A tryptophan on a beta strand, with tyrosines on other strands around the site, marks the binding surface of the target, a lactococcin 972 family bacteriocin from Streptomyces. The binder is a 79-residue miniprotein that meets this surface with its first helix, its first strand and the loop between them. All structures and binding effects described here are model predictions, and experiments might show otherwise.

Target sequence: MRTSARRLAAIAIGGAFLVGVAPAQAAELSASTYGSSGWVSQQHAYAYAKDTKADGDPVYSQYGRENSGDYYLHNKSGSGTTAQSGSGKYIYTLTSCVSLDWQPDTCSSSL

Starting binder sequence: MSEREIFLRMVLRANEILRRRGIPDDETIVVIRRPSREDGRDYYYLEYSLVDDDGDERLIATLRARLTDDGAIEVEVLQ

Predicted structure:
Amino acid sequence: MRTSARRLAAIAIGGAFLVGVAPAQAAELSASTYGSSGWVSQQHAYAYAKDTKADGDPVYSQYGRENSGDYYLHNKSGSGTTAQSGSGKYIYTLTSCVSLDWQPDTCSSSL
Amino acid sequence: MSEREIFLRMVLRANEILRRRGIPDDETIVVIRRPSREDGRDYYYLEYSLVDDDGDERLIATLRARLTDDGAIEVEVLQ
Repeated sequence: MRTSARRLAAIAIGGAFLVGVAPAQAAELSASTYGSSGWVSQQHAYAYAKDTKADGDPVYSQYGRENSGDYYLHNKSGSGTTAQSGSGKYIYTLTSCVSLDWQPDTCSSSL
Repeated sequence: MSEREIFLRMVLRANEILRRRGIPDDETIVVIRRPSREDGRDYYYLEYSLVDDDGDERLIATLRARLTDDGAIEVEVLQ
């Protein structure tokens, strides 16, 4: 999700408008599917995995960190609980999934 | 303030406390339980664990947190 705002600054040479550029803010990644919700925080340093359905299935967030690799944060603690990863390099991708024992996992779109 | 912002603030405060006890935040996961209503206040329990190569979680600390009426985060180490 894009959260940055850009303002135009006009540079006045010969009557041109000054255009201001607002600082870009980092977009928070957030993904969900039925039973699992995932997001990142603190300038993309932490990943989260929340279990949102009382069906007994664990959930996880799959996320990629810049210049590092792909990671998984599993939450086996039951409905209504939220797991948070350790801190690390900037997270640039996120997928939220429900872990299923004998079939393909149910996952959100990858962000 | 959203639940996600509350969680972040609680975890950052808890990480600071645990770091002084020699527990770095890049080596742990934390599970935040559903809030528990105690004495008219909502408390969140934070359970910090290390994860071994087999995926087994070993609990190393438990803390209790709440958001005060003033918007501050109070955190207490339980074990």

In the starting helix, binder Arg4 lies against that tryptophan, target Trp39, and binder Glu3 forms a salt bridge with target Lys50. Binder Thr28, Val30 and Ile32 make backbone hydrogen bonds with target Gly86, Gln84 and Thr82, respectively. Each candidate carries one replacement in the binder and is compared with its parent, the best design up to that point.

Changing arginine 33 to methionine in the binder is expected to raise affinity for the target greatly. This strand residue gives up a hydrogen bond to the backbone of target Ser77 and instead pairs its own backbone with target Thr82. The pose shifts and the pairing slides by one residue, so that binder Ile29 and Val31 now partner target Gly86 and Gln84. An uncharged, flexible side chain plausibly suits this new register. The candidate becomes the parent.

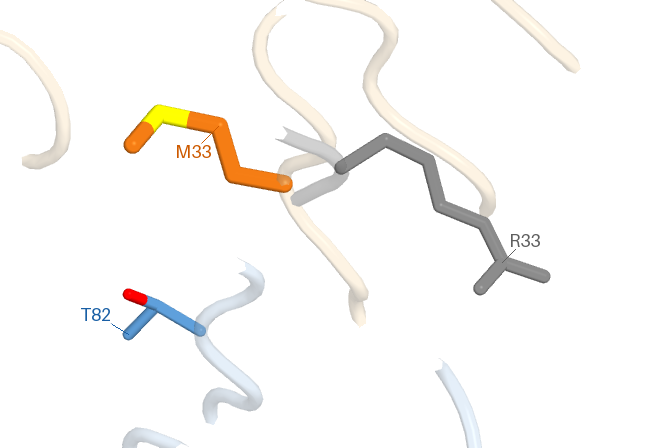
Arginine 33 to methionine beside target Thr82, with the old binder laid onto the new pose; in close-ups the old side chain is gray, the new one orange and target residues blue. Dashes in these pictures mark polar contacts in a single prediction; the description keeps to bonds found in a majority of the models.

Relative to the parent, isoleucine 29 to asparagine is predicted to make a far poorer binder. The backbone hydrogen bond to target Gly86 disappears, and the binder adopts a different pose in which Asn29 only grazes the target. Asparagine is less suited to strands than beta-branched isoleucine, which may undo the pairing.

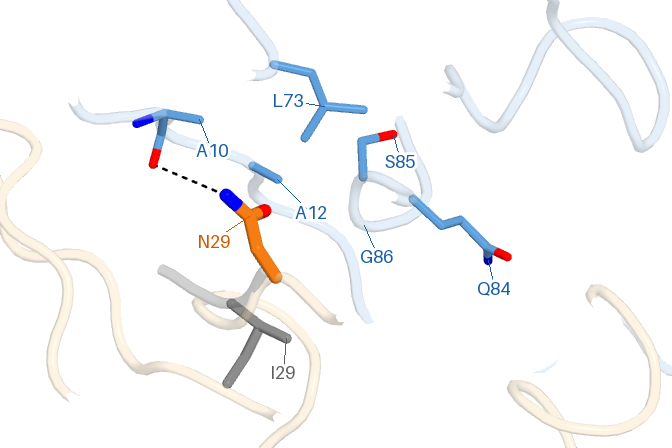
Isoleucine 29 to asparagine near target Leu73, Gln84, Ser85 and Gly86, with the old binder laid onto the new pose.

The arginine 34 to glutamine replacement is modelled as roughly neutral for binding. At this end of the strand, glutamine still rests against target Thr81 but lacks arginine's hydrogen bond to the backbone of target Ser77, suggesting that this bond is dispensable. The parent keeps Arg34.

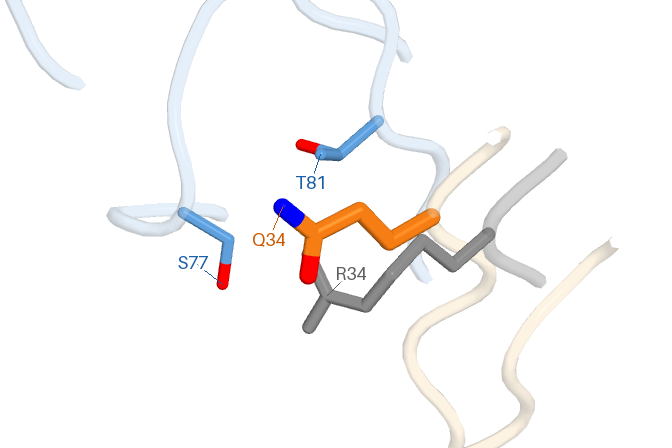
Arginine 34 to glutamine, with target Ser77 and Thr81.

Changing isoleucine 32 to phenylalanine is expected to lower affinity sharply. The ring keeps the strand's contact with target Ala83 and also reaches Asn75, but the pose shifts, parting binder Val30 from target Leu73 and costing binder Glu27 its packing against target Tyr71. Accommodating the ring apparently disturbs the fit elsewhere.

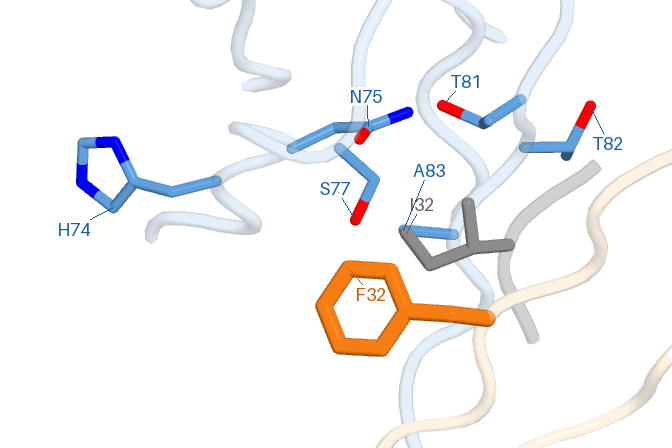
Isoleucine 32 to phenylalanine, with target residues including Asn75 and Ala83.

Compared with the parent, isoleucine 32 to tyrosine gives a poorer predicted binder. Both side chains lie against target Ala83, so the contacts do not explain the loss. Taken with phenylalanine, the result suggests that a compact, branched residue suits this position better than an aromatic one.

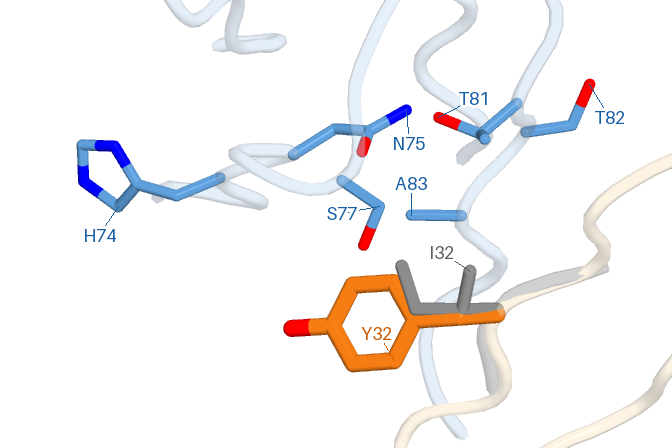
Isoleucine 32 to tyrosine, with target residues including Asn75, Thr82 and Ala83.

The methionine 33 to histidine replacement is predicted to hurt binding severely. Histidine leans on target Thr81 and loses the backbone bond to Thr82. Binder Thr28 and Val30 again pair with target Gly86 and Gln84, so the strand appears to slip back to its starting register.

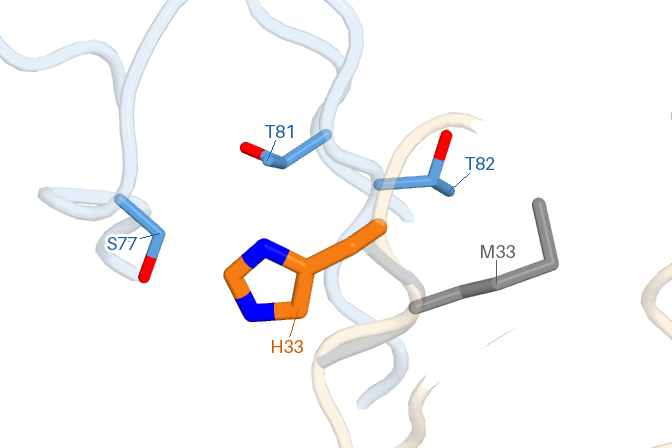
Methionine 33 to histidine, with target Ser77, Thr81 and Thr82.

Changing valine 31 to phenylalanine in the middle of the strand is expected to lower affinity. The backbone bond to target Gln84 persists and the new ring settles against that residue, while binder Phe7 loses contact with it. The larger side chain may crowd the space between helix and strand.

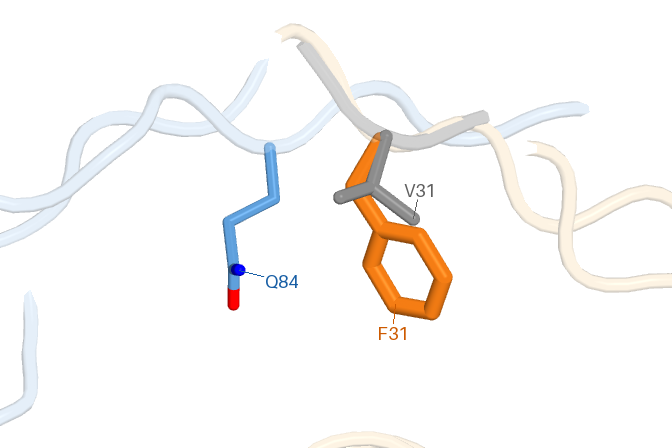
Valine 31 to phenylalanine, with target Gln84.

Relative to the parent, glutamate 27 to methionine yields a roughly equivalent binder in the model. This loop position loses its salt bridge to target Arg65 and its hydrogen bond to Tyr71. It still packs against target Arg65, Tyr71 and Gly88 and keeps its backbone bond to Ser87, so shape may matter more here than charge. Glu27 is retained.

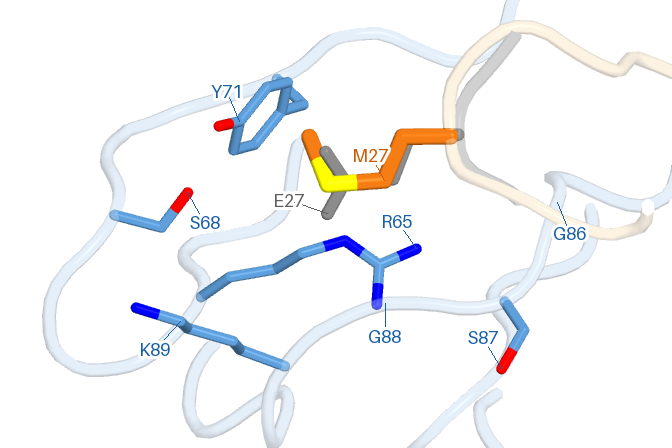
Glutamate 27 to methionine, with target residues including Arg65, Tyr71, Ser87 and Gly88.

The isoleucine 29 to threonine replacement is computed to be about neutral for binding. The backbone bond to target Gly86 survives, although some loop contacts lapse, including the salt bridge from binder Glu27 to target Arg65. Threonine is polar like asparagine but branched like isoleucine, which points to strand preference as the relevant property. The parent is unchanged.

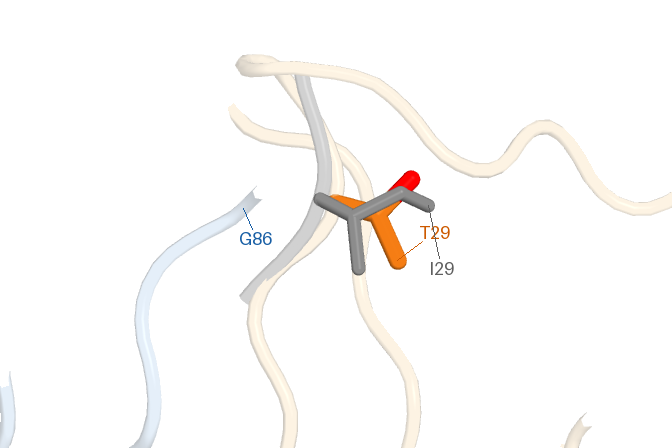
Isoleucine 29 to threonine, with target Gly86.

Changing serine 49 to tyrosine in the binder's second strand is expected to raise affinity. Neither residue makes lasting contact with the target. Binder Glu27 gains a hydrogen bond to target Tyr63 and leaves Gly88, but the same exchange accompanies Gln34 and Phe31 without benefit. The contacts therefore leave the gain unexplained, though an effect on the binder's own fold is possible. Tyr49 is carried forward.

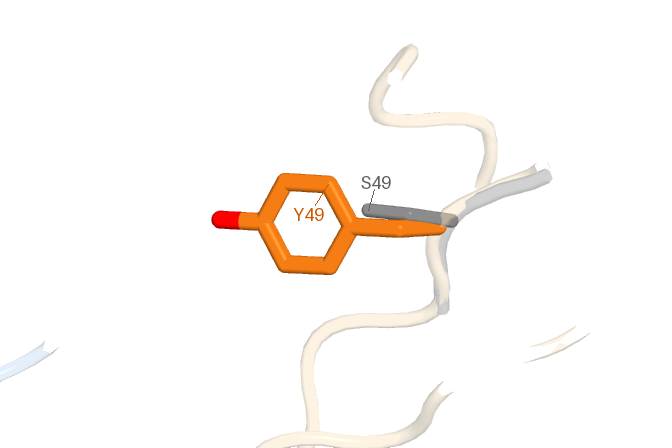
Serine 49 to tyrosine, with no target residue near enough to be drawn.

Against this new parent, aspartate 26 to alanine is predicted to make a poorer binder. The loop aspartate only brushes target Gly86 and Ser87, and alanine has no stable contact. The pose shifts, however: binder Asp25 loses its packing against target Tyr46 and its hydrogen bond to the Ser87 backbone, and binder Glu27 loses its bond to target Tyr63. Asp26 may shape the loop for its neighbours.

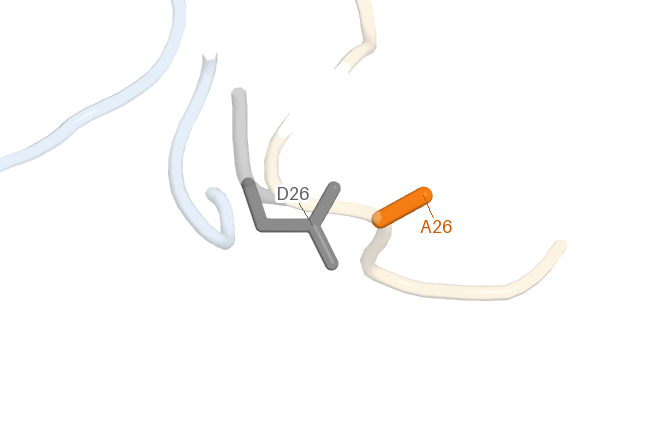
Aspartate 26 to alanine, with the old binder laid onto the new pose and no target residue near enough to be drawn.

The aspartate 26 to serine replacement hurts predicted binding. Serine stays in light contact with target Gly86 and Ser87, yet binder Asp25 and Glu27 lose the same interactions as with alanine. A small polar group seems unable to stand in for the carboxylate.

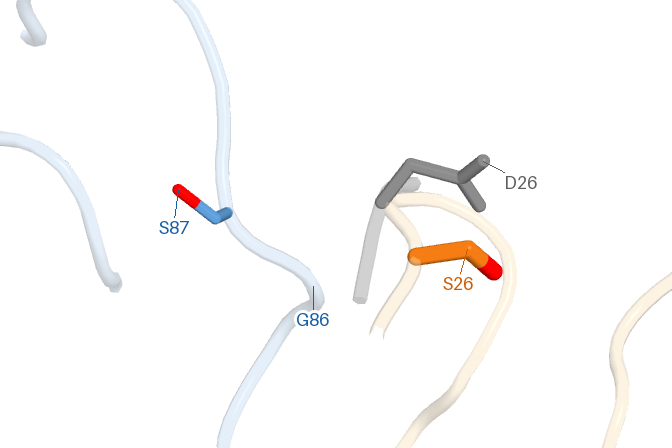
Aspartate 26 to serine, with target Gly86 and Ser87.

Changing aspartate 25 to alanine is expected to lower affinity. The aspartate hydrogen bonds to target Tyr46 and the backbone of Ser87, which a methyl group cannot do. Ala25 has no persistent contact, the pose shifts, and binder Glu27 loses its bonds to target Tyr63 and Arg65, consistent with Asp25 anchoring the loop.

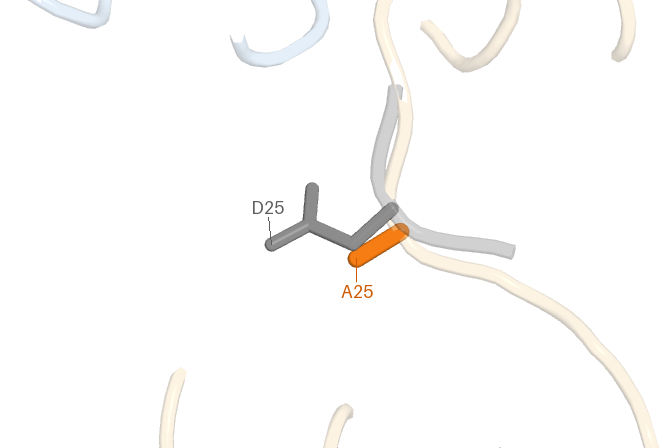
Aspartate 25 to alanine, with the old binder laid onto the new pose and no target residue within drawing range.

Relative to the parent, arginine 34 to serine makes a poorer binder in the model. Serine loses the bond to target Ser77 and scarcely reaches Thr81, and the pose shifts. Since glutamine is tolerated in the earlier parent, the position probably needs enough length to lie against target Thr81.

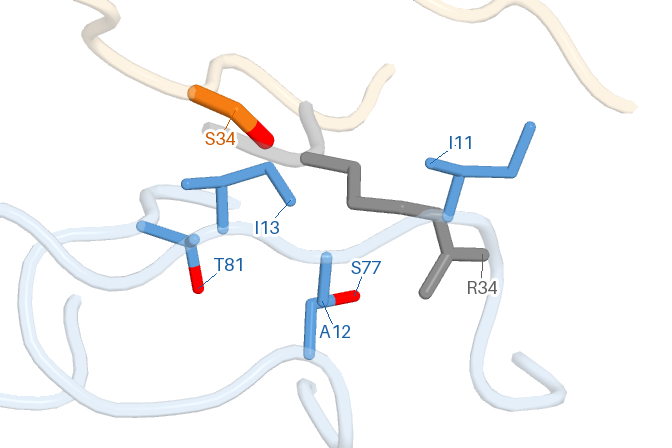
Arginine 34 to serine, with target residues including Ser77 and Thr81.

The methionine 33 to arginine replacement, which restores the starting residue, is predicted to hurt binding greatly. Pairing with target Thr82 is lost, and the binder takes a different pose in which arginine bonds to the backbone of target Leu100 and forms a salt bridge with Asp105. A charged side chain again seems ill suited to the parent's strand register.

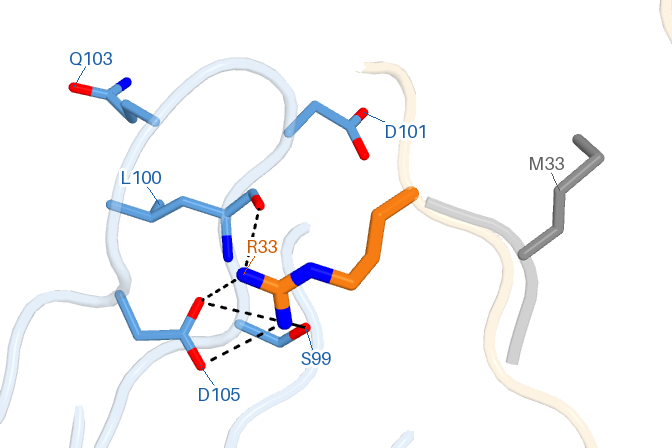
Methionine 33 to arginine near target Leu100 and Asp105, with the old binder laid onto the new pose.

Changing phenylalanine 7 to asparagine in the first helix is expected to raise affinity. The ring covers target Tyr48, Thr82 and Gln84, whereas asparagine only skims Trp39, Thr82 and Gln84. Binder Arg4, however, gains a hydrogen bond to target Ser30, and binder Leu8 and Val11 meet target Tyr46 and Gln84, respectively. Removing the ring may let the helix seat more closely, and binder Met33 lies against the residues that the ring vacates. This candidate becomes the parent.

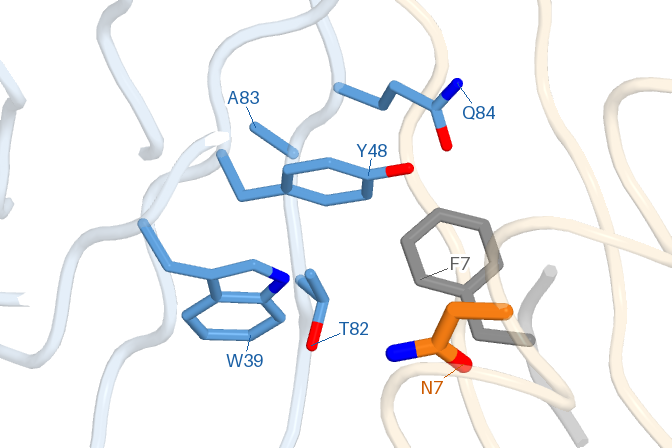
Phenylalanine 7 to asparagine, with target Trp39, Tyr48, Thr82, Ala83 and Gln84.

Compared with that parent, aspartate 25 to tyrosine gives a far poorer predicted binder. The hydrogen bonds to target Tyr46 and Ser87 give way to a glancing contact with Ser87, and binder Glu27 loses contacts with target Tyr63 and Arg65. As with alanine, the likely cause is loss of the carboxylate, perhaps aggravated here by bulk.

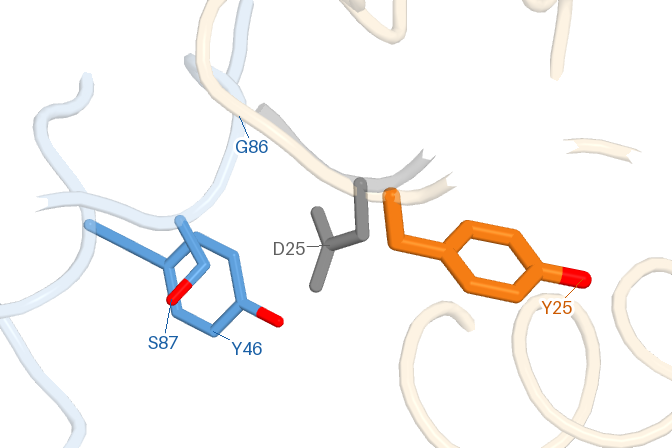
Aspartate 25 to tyrosine, with target Tyr46, Gly86 and Ser87.

The asparagine 15 to valine replacement is computed to hurt binding severely. Asn15, in the first helix, has only marginal contact with target Tyr46, and the valine candidate cannot be placed on the target with confidence. Valine's low helix preference may contribute, but the contacts offer no explanation.

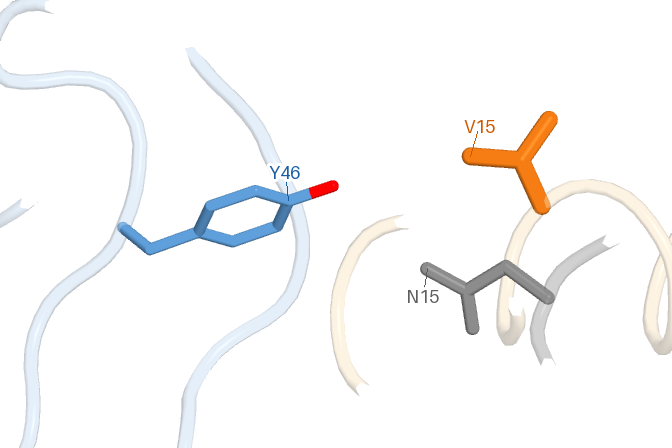
Asparagine 15 to valine beside target Tyr46, with the candidate laid onto the parent's pose.

The best design overall combines arginine 33 to methionine, serine 49 to tyrosine and phenylalanine 7 to asparagine. It is predicted to bind far better than the starting design, and its interface is modelled with confidence.

Final binder sequence: MSEREINLRMVLRANEILRRRGIPDDETIVVIMRPSREDGRDYYYLEYYLVDDDGDERLIATLRARLTDDGAIEVEVLQ

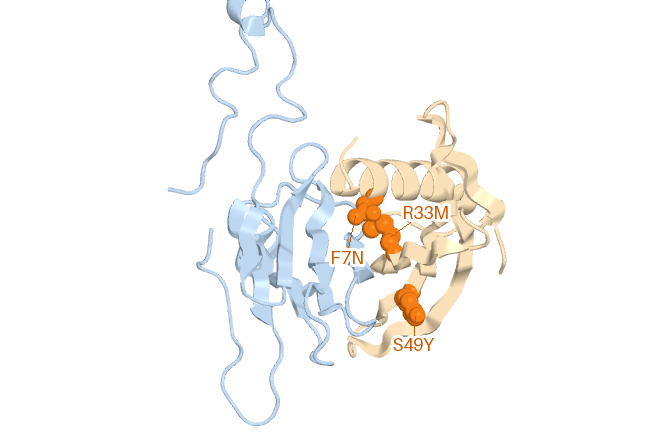
The final complex, with the target in pale blue, the binder in pale orange and the side chains that differ from the start as orange spheres.

For this target, the predictions favor a binder strand whose residues 29, 31 and 33 pair through the backbone with target Gly86, Gln84 and Thr82. They prefer a beta-branched residue at 29, compact branched side chains at 31 and 32, methionine at 33, and a residue at 34 long enough to rest on target Thr81. In the binder loop they favor Asp25, bonded to target Tyr46 and Ser87, with Asp26 beside it, while position 27 accepts glutamate or methionine against target Arg65 and Tyr71.

In the binder helix, Glu3 and Arg4 engage target Lys50 and Trp39, and Leu8, Val11 and Leu12 supply nonpolar packing, although none of these is varied. The predictions prefer asparagine to phenylalanine at binder position 7 and, away from the interface, tyrosine to serine at 49. They disfavor aromatic rings at 25, 31 and 32, arginine or histidine at 33, asparagine at 29, valine at 15, and shortened side chains at 25, 26 and 34.